# An antibody Fv against a Pirellulaceae Hpt domain

The starting design is an antibody Fv that sits against the helices of an Hpt domain protein from Pirellulaceae, mainly through its heavy chain. All structures here are computed, and every change in binding is a prediction rather than a measurement.

Target: MNPTPNSLPDLRQLNQRLALHGVRVQAFLDGLTPRLDQLVRAVAEGNMAEVGRTSHFIHRCCDVYGYDDLAVKAGEVCQAAAACESMEVVGRKVVRLVGAFGRTSEGGQVTMAT

Starting design: VH: QVQLQQSRAELARPGASVKMSCKASGYIPPFLFIQWVKQRPGQALEWIGYIVVQVGYAKNNQKFKDKATLTADKSSSTAYMQLSSLTSDDSAVYYCARQDGPLRYWGQGTTLTVSS VL: DIVLTQSPAILSVTPGDSVSLSCRASQSVSNYLHWYQQRSHESPRLLITYATSLASGIPSRFSGNGSGTDFTLNINSVETEDFGMYFCQQTSSSTLTFGGGTKLEIK

Here is the predicted structure of the unmutated complex.
Amino acid sequence: MNPTPNSLPDLRQLNQRLALHGVRVQAFLDGLTPRLDQLVRAVAEGNMAEVGRTSHFIHRCCDVYGYDDLAVKAGEVCQAAAACESMEVVGRKVVRLVGAFGRTSEGGQVTMAT
Amino acid sequence: QVQLQQSRAELARPGASVKMSCKASGYIPPFLFIQWVKQRPGQALEWIGYIVVQVGYAKNNQKFKDKATLTADKSSSTAYMQLSSLTSDDSAVYYCARQDGPLRYWGQGTTLTVSS
Amino acid sequence: DIVLTQSPAILSVTPGDSVSLSCRASQSVSNYLHWYQQRSHESPRLLITYATSLASGIPSRFSGNGSGTDFTLNINSVETEDFGMYFCQQTSSSTLTFGGGTKLEIK
């Protein structure tokens, strides 16, 4: 994602925004754990409608907060569910999403999308 | 032709820990969802928790939060359950089951006897 | 937790009888209710999925009905291999729960 030239703040404001964003990142990831649990259970139950709804919610949240990699992976789950692909295909995409959430949480790095 | 092979019966003393296994064979789905269930003699089945083997993502029934630890080895398609601080109440048959909607495929069970 | 209450606890019948086993949920589980058979010293076996669908390889004398909170497992013309325990189980909530079971025994 390429920022526009007029969207860059000065350095001090940028550093302050990054610090605030970091605090919100941890709260965001902590708040999405229940939705990840819902998604995992929906796959295990074979409930494709719930897979679609929950992954769509995760996609929107990740997109709004600028977690592009997570947003792409959640979107792929939602798209596969909407296309009525097999649960085998959907399950592989969910494994990729869940793994990416683990890496983002454990890495300790704040990923800033602008 | 899914099969779940559980580890052998265990005899343990109070206060000890045991670790039992559940190996999946045959067709292994990309999302191997293994449930663990306890059954004391003459009693109902009780849900312990689950694990997604491919990622190690696990959740316990709150009742078993400090009793059972669920882990997995992706390369061997094996789920593990460790029971800690054993008491006579832990004497039971423990089943693993692969969830595919319902609990569709069941292991043969591992009997744990905790003798005082 | 969703409580599943099965009745009767024990059902004594003669082979050839037709029987109904009840499972009542403390709150709606929609159709996320499954039935299992457990013969003595065996693992549970899936009989009915999603309240009404017969699992693969299960004889047609087994059937299920109900939705929401009230569910029934029917066995038409009980055979000798049908004696044992029967459990209902729900997958509606994040905490899976089982009924207390009904023992089907020979009279």
């Amino acid at each position: 994602m390429n920022p526009t030239p007029n969207s860059l703040p000065d350095l001090r404001q940028l550093n302050q925004r990054l610090a605030l964003h970091g605090v919100r990142v941890q709260a965001f990831l902590d708040g999405l754990t229940p939705r990840l649990d819902q998604l995992v259970r929906a796959v295990a139950e074979g409930n494709m409608a719930e897979v679609g709804r929950t992954s769509h919610f995760i996609h929107r949240c990740c997109d709004v907060y600028g977690y592009d990699d997570l947003a792409v992976k959640a979107g792929e789950v939602c798209q596969a569910a909407a296309a009525c692909e097999s649960m085998e295909v959907v399950g592989r995409k969910v494994v990729r999403l869940v793994g990416a959430f683990g890496r983002t949480s454990e890495g300790g790095q704040v990923t800033m999308a602008t | 032709q899914v099969q779940l092979q559980q580890s052998r019966a265990e005899l343990a003393r109070p206060g000890a820990s045991v670790k039992m296994s559940c190996k999946a064979s045959g067709y292994i789905p990309p999302f191997l969802f293994i449930q663990w269930v306890k059954q004391r003699p003459g009693q109902a089945l009780e849900w312990i928790g689950y694990i997604v083997v491919q990622v190690g993502y696990a959740k316990n029934n709150q009742k078993f939060k400090d009793k059972a630890t669920l882990t997995a080895d992706k390369s061997s398609s094996t789920a593990y359950m460790q029971l800690s601080s054993l008491t006579s109440d832990d004497s039971a048959v423990y089943y693993c089951a692969r969830q595919d909607g319902p609990l569709r495929y069941w292991g043969q069970g591992t009997t744990l006897t905790v003798s005082s | 937790d969703i409580v599943l209450t099965q009745s009767p606890a024990i059902l004594s019948v003669t082979p050839g009888d037709s029987v109904s086993l009840s499972c009542r949920a403390s709150q709606s589980v929609s159709n996320y209710l499954h039935w299992y058979q457990q013969r003595s010293h065996e693992s549970p076996r899936l009989l009915i999925t999603y309240a009404t669908s017969l699992a693969s390889g299960i004889p047609s004398r087994f059937s299920g009905n109900g939705s929401g909170t009230d569910f029934t497992l029917n066995i038409n013309s009980v055979e000798t291999e049908d004696f044992g325990m029967y459990f209902c189980q729900q997958t509606s909530s994040s905490t899976l729960t089982f009924g207390g079971g009904t023992k089907l025994e020979i009279k």

Numbering runs sequentially along each chain, and binder residues are labelled heavy or light.

Heavy Phe31 lies in a hydrophobic patch formed by target Val40, Val43, Gly91, Val94 and Val95. Heavy Tyr57 covers target Leu36, Val40 and Val98 and hydrogen-bonds to Asp37. The light chain gathers around target Glu45.

## The heavy loops over the valine patch

The first variant, heavy p.Tyr57Trp with light p.Ser94Asp, is less likely to bind, by the model, than its parent, the best design so far. It cannot be placed reliably, so any explanation is inference. Tryptophan lacks the tyrosine hydroxyl suited to target Asp37, while the CDR-L3 serine only grazes target Arg41.

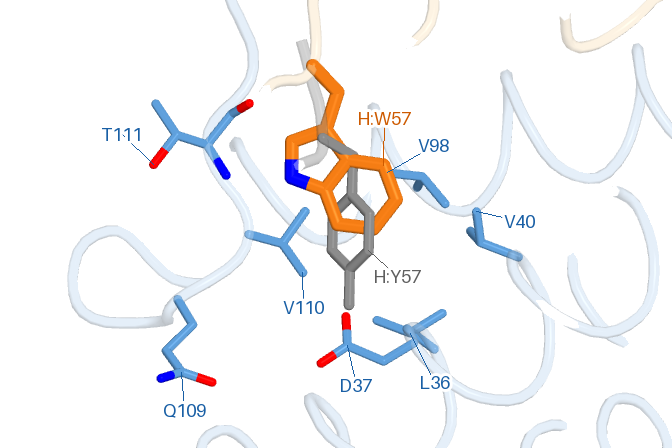
Heavy p.Tyr57Trp near target Leu36, Asp37, Val40 and Val98, with the old side chain gray, the new one orange and target residues blue. The close-ups each come from a single predicted structure, whose polar contacts are dashed; only those that persist from model to model count as bonds in the text.

Heavy p.Tyr27Asp with heavy p.Val55Thr lowers the modelled likelihood of binding. In the parent, the tyrosine hydrogen-bonds to target Glu88 and the valine touches target Val95 and Val98. The new contacts are uncertain, but aspartate may repel the glutamate, and threonine would bring a hydroxyl to a greasy surface.

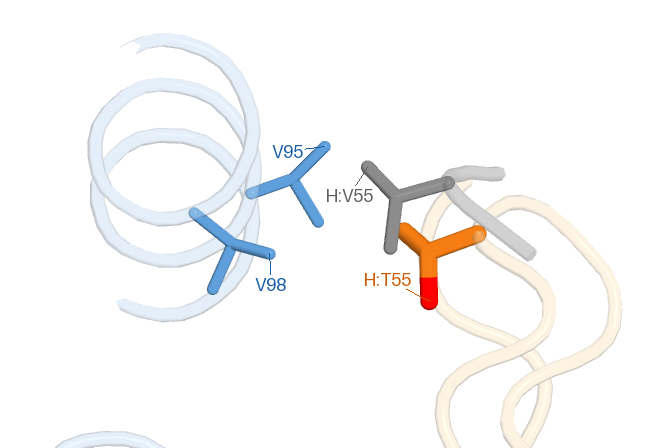
Heavy p.Val55Thr beside target Val95 and Val98.

With heavy p.Pro30Lys and heavy p.Tyr57His, the model finds binding less likely and settles on no arrangement. The proline rests against target Glu88 and Arg92 and may brace CDR-H1, which lysine would do poorly. Histidine probably covers less of the patch than tyrosine.

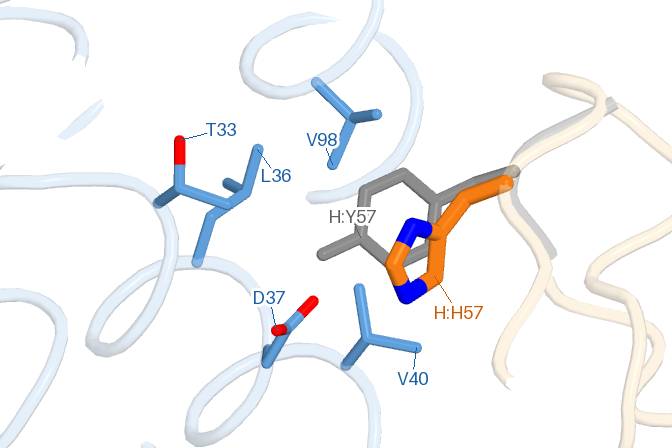
Heavy p.Tyr57His, overlaid on the parent's pose, near target Leu36, Asp37, Val40 and Val98.

Combining heavy p.Phe31Ile, heavy p.Val55Ile and light p.Tyr32Asn makes binding less likely in the model. The geometry is unresolved, but two aromatic rings are gone, one from the valine patch and one from beside target Glu45 and Asn47. Their smaller replacements may leave gaps, while isoleucine at heavy 55 may crowd target Val95.

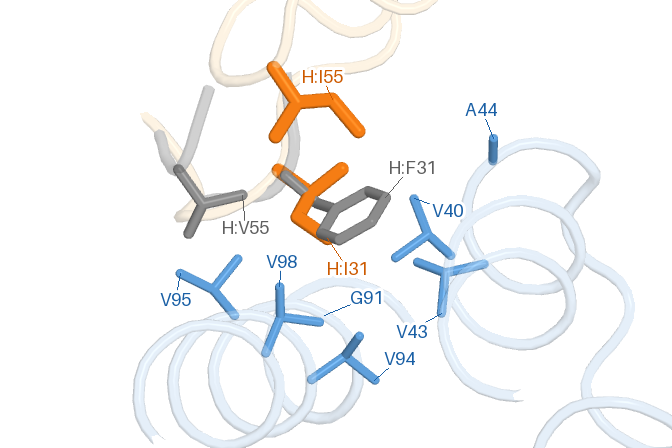
Heavy p.Phe31Ile and p.Val55Ile with target Val40, Val43, Val94, Val95 and Val98.

Heavy p.Val55Ala with light p.Thr91His is far more likely to bind, by the model, and becomes the parent. Alanine keeps target Val95 but releases Val98, and histidine preserves threonine's packing and hydrogen bond with target Glu45.

Nearby, heavy Tyr50 gains a hydrogen bond to target Asp37 and heavy Val52 meets target Val40. Heavy Tyr57 loses part of its hold on that aspartate, and heavy Gln99 leaves target Ala44. The smaller alanine may let CDR-H2 resettle, although either mutation could account for the gain.

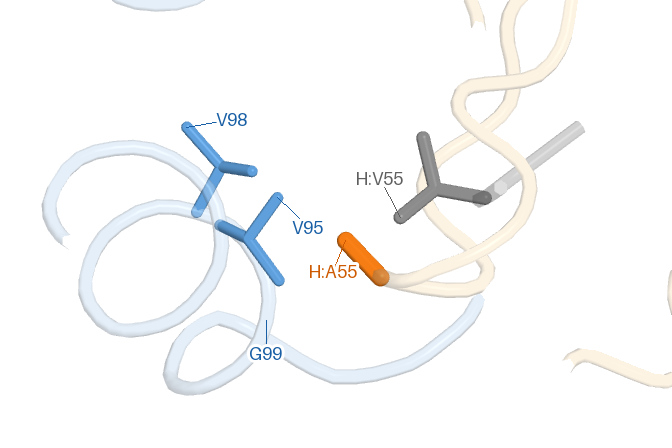
Heavy p.Val55Ala beside target Val95, Val98 and Gly99.

The model rates heavy p.Phe33Leu, p.Tyr50Met and p.Val52Lys together as far less likely to bind, and offers no trustworthy structure. Leucine trims a side chain touching target Val40, Arg41 and Ala44. More troubling, perhaps, methionine removes the hydroxyl bonded to target Asp37, and lysine would press a charge against Val40.

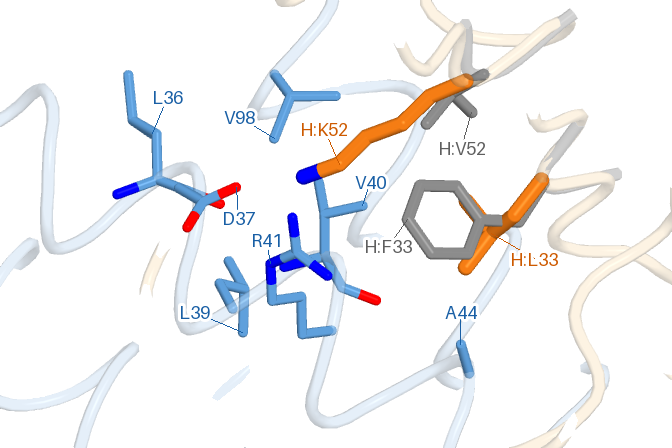
Heavy p.Phe33Leu and p.Val52Lys, overlaid on the parent's pose, near target Asp37, Val40, Arg41 and Ala44.

## The polar rim at target Glu45 and Arg103

Light p.Tyr32Gln with light p.Tyr50Leu raises the modelled likelihood of binding, and both are carried forward. Each tyrosine contacts target Glu45 in the parent, whereas glutamine only brushes it and leucine has no lasting partner. Light His91 also loses that glutamate, and light Ser94 its backbone hydrogen bond to target Arg41.

However, heavy Tyr57 gains packing and a hydrogen bond with target Arg103, and heavy Gln99 returns to target Ala44. The benefit may come from a shift in how the whole Fv sits.

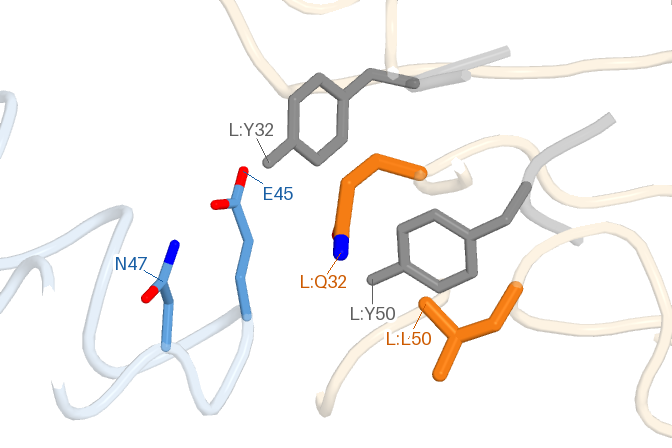
Light p.Tyr32Gln and p.Tyr50Leu near target Glu45 and Asn47.

Heavy p.Ala58Thr with light p.His91Ser is predicted to be less likely to bind. The alanine's backbone hydrogen bonds to target Arg103 disappear, and heavy Tyr57 loses both that arginine and its bond to target Asp37. Serine only skims target Arg41, where histidine rested. Branched threonine may disturb the loop, though the serine could matter as much.

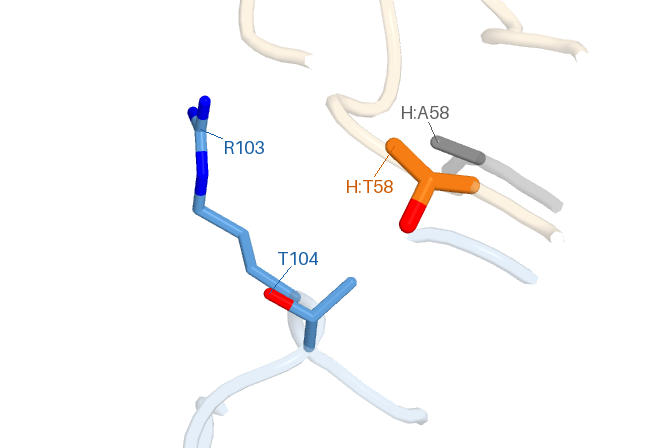
Heavy p.Ala58Thr beside target Arg103 and Thr104.

With heavy p.Val52Ala, heavy p.Tyr57Arg and light p.Ser94Gly, binding becomes far less likely, by the model. No dependable placement emerges. Alanine would cover less of target Val40, and arginine would put a positive charge on hydrophobic ground near target Arg103. The serine has little contact to lose.

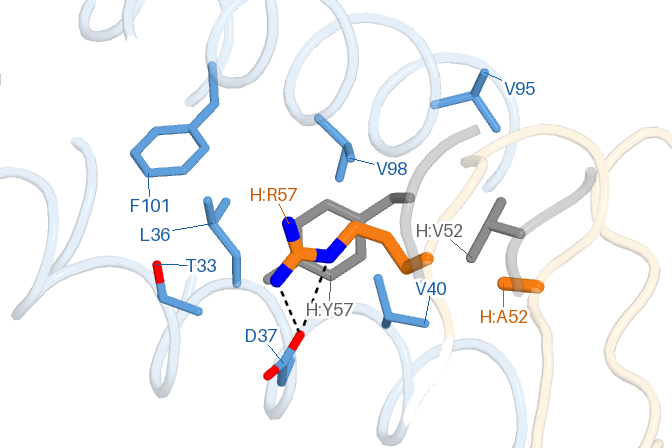
Heavy p.Tyr57Arg and p.Val52Ala with target Leu36, Asp37, Val40 and Val98.

Heavy p.Tyr27Gly with heavy p.Gly56Asp sharply lowers the computed likelihood of binding. The hydrogen bond to target Glu88 goes, and aspartate finds no partner where glycine skirted target Arg103 and Thr104. Heavy Tyr57 loses target Arg103 and its bond to Asp37, suggesting a disturbed CDR-H2 turn. Light His91 regains target Glu45, evidently too little to compensate.

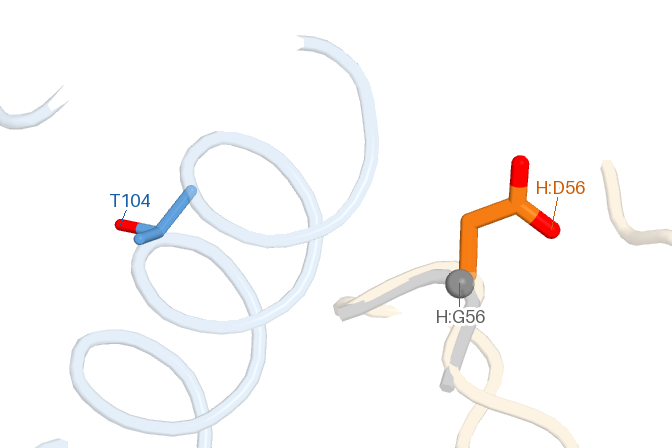
Heavy p.Gly56Asp beside target Thr104.

## Along the target helix from Asp37 to Glu45

The variant with heavy p.Tyr27Trp and heavy p.Gly101Ser is far less likely to bind, by the model, and its position is uncertain. Tryptophan may miss tyrosine's bond to target Glu88. The CDR-H3 glycine bonds backbone to backbone with target Ala44, a close approach that a side chain could obstruct.

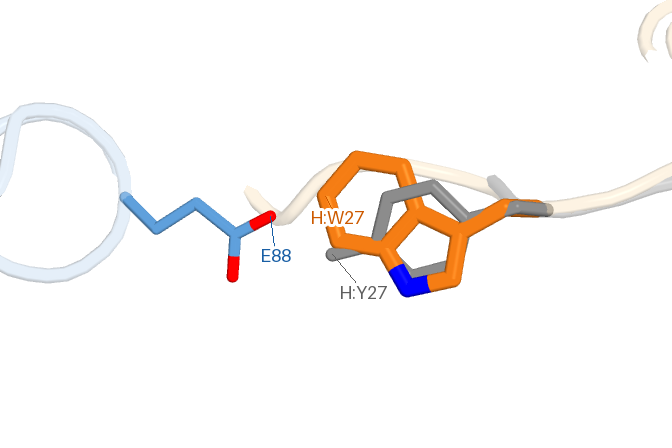
Heavy p.Tyr27Trp, overlaid on the parent's pose, beside target Glu88.

For heavy p.Tyr50Thr with heavy p.Tyr57Arg, the prediction is a much lower chance of binding, with no reliable geometry. Both parent tyrosines touch target Val40 and hydrogen-bond to Asp37. Threonine is probably too short for that double role, and arginine, although it could pair with aspartate, lacks the ring.

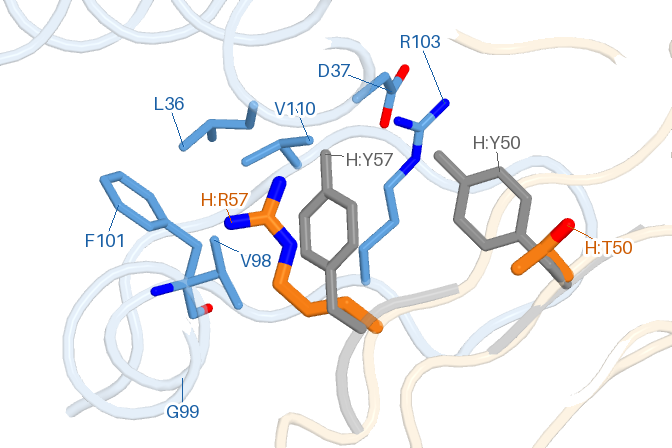
Heavy p.Tyr57Arg and p.Tyr50Thr, overlaid on the parent's pose, near target Leu36, Asp37, Val98 and Arg103.

Heavy p.Phe33Trp and heavy p.Lys59Gly leave the Fv far less likely to bind in the model. The new contacts cannot be read with confidence. Tryptophan may overfill phenylalanine's place against target Val40 and Ala44, while glycine removes a positive side chain lying along target Asp37 and Arg103.

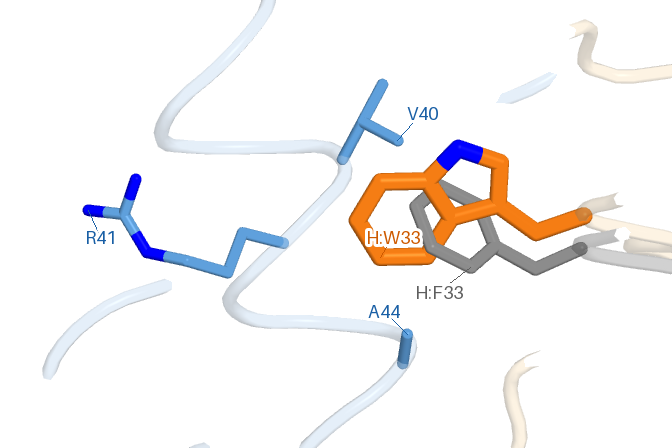
Heavy p.Phe33Trp with target Val40, Arg41 and Ala44.

Together, heavy p.Tyr50Leu, heavy p.Gly101Asp and light p.His91Arg make binding far less likely, by the model, and the complex is poorly defined. Leucine cannot make tyrosine's hydrogen bond to target Asp37. Aspartate may crowd target Ala44 and repel Glu45, and arginine would replace a histidine lying against the positive target Arg41.

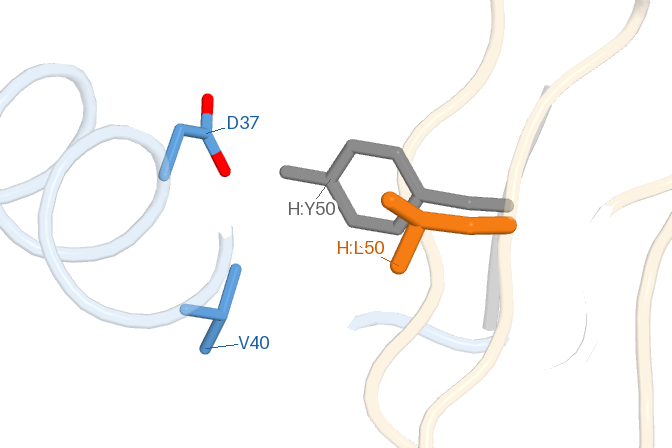
Heavy p.Tyr50Leu, overlaid on the parent's pose, near target Asp37 and Val40.

Heavy p.Phe33Leu, light p.His34Gln and light p.Leu50Tyr give a variant the model finds more likely to bind, and all three are kept. Leucine retains target Val40 but gives up Ala44. The restored light Tyr50 hydrogen-bonds to target Glu45, as does light His91, while light 34 has no steady contact before or after.

Heavy Phe31 loses target Ala44, and heavy Tyr57 its hydrogen bonds to target Asp37 and Arg103, so those bonds appear dispensable here. The renewed hold on the glutamate may compensate, but no mutation is tested alone.

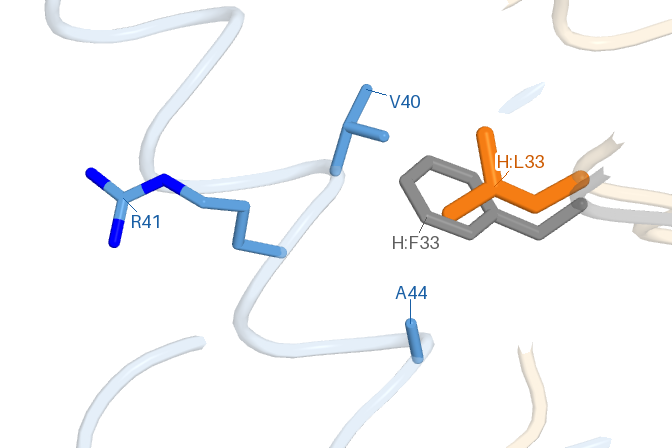
Heavy p.Phe33Leu with target Val40, Arg41 and Ala44.

## The whole interface

This last variant is the best overall and, by the model, far more likely to bind than the start. It carries heavy p.Phe33Leu and p.Val55Ala with light p.Tyr32Gln, p.His34Gln and p.Thr91His, and its interface is confidently predicted.

Final design: VH: QVQLQQSRAELARPGASVKMSCKASGYIPPFLLIQWVKQRPGQALEWIGYIVVQAGYAKNNQKFKDKATLTADKSSSTAYMQLSSLTSDDSAVYYCARQDGPLRYWGQGTTLTVSS VL: DIVLTQSPAILSVTPGDSVSLSCRASQSVSNQLQWYQQRSHESPRLLITYATSLASGIPSRFSGNGSGTDFTLNINSVETEDFGMYFCQQHSSSTLTFGGGTKLEIK

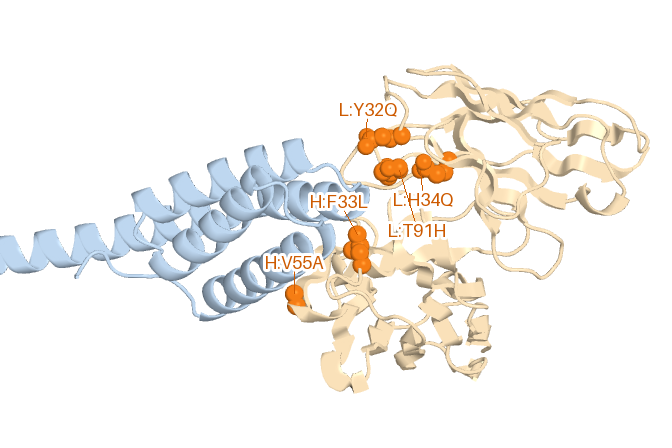
The final complex, with the target pale blue, the binder pale orange and side chains that differ from the start as orange spheres.

The predictions favor hydrophobic cover for the target's valines: aromatic heavy Phe31 and Tyr57, aliphatic heavy Leu33 and Val52, and a small heavy Ala55. Around that core they favor partners for the target's acids, with heavy Tyr27 at Glu88, heavy Tyr50 and a salt-bridging heavy Lys59 at Asp37, and light Tyr50 and His91 at Glu45. Heavy Gly101 keeps the backbone bond to target Ala44.

Because mutations always come in groups, individual preferences remain inferences. Still, the predictions argue against replacing the heavy chain's contact tyrosines, putting charge on the valine patch, adding bulk at heavy 33 or 55, or giving heavy Gly56 or Gly101 a side chain.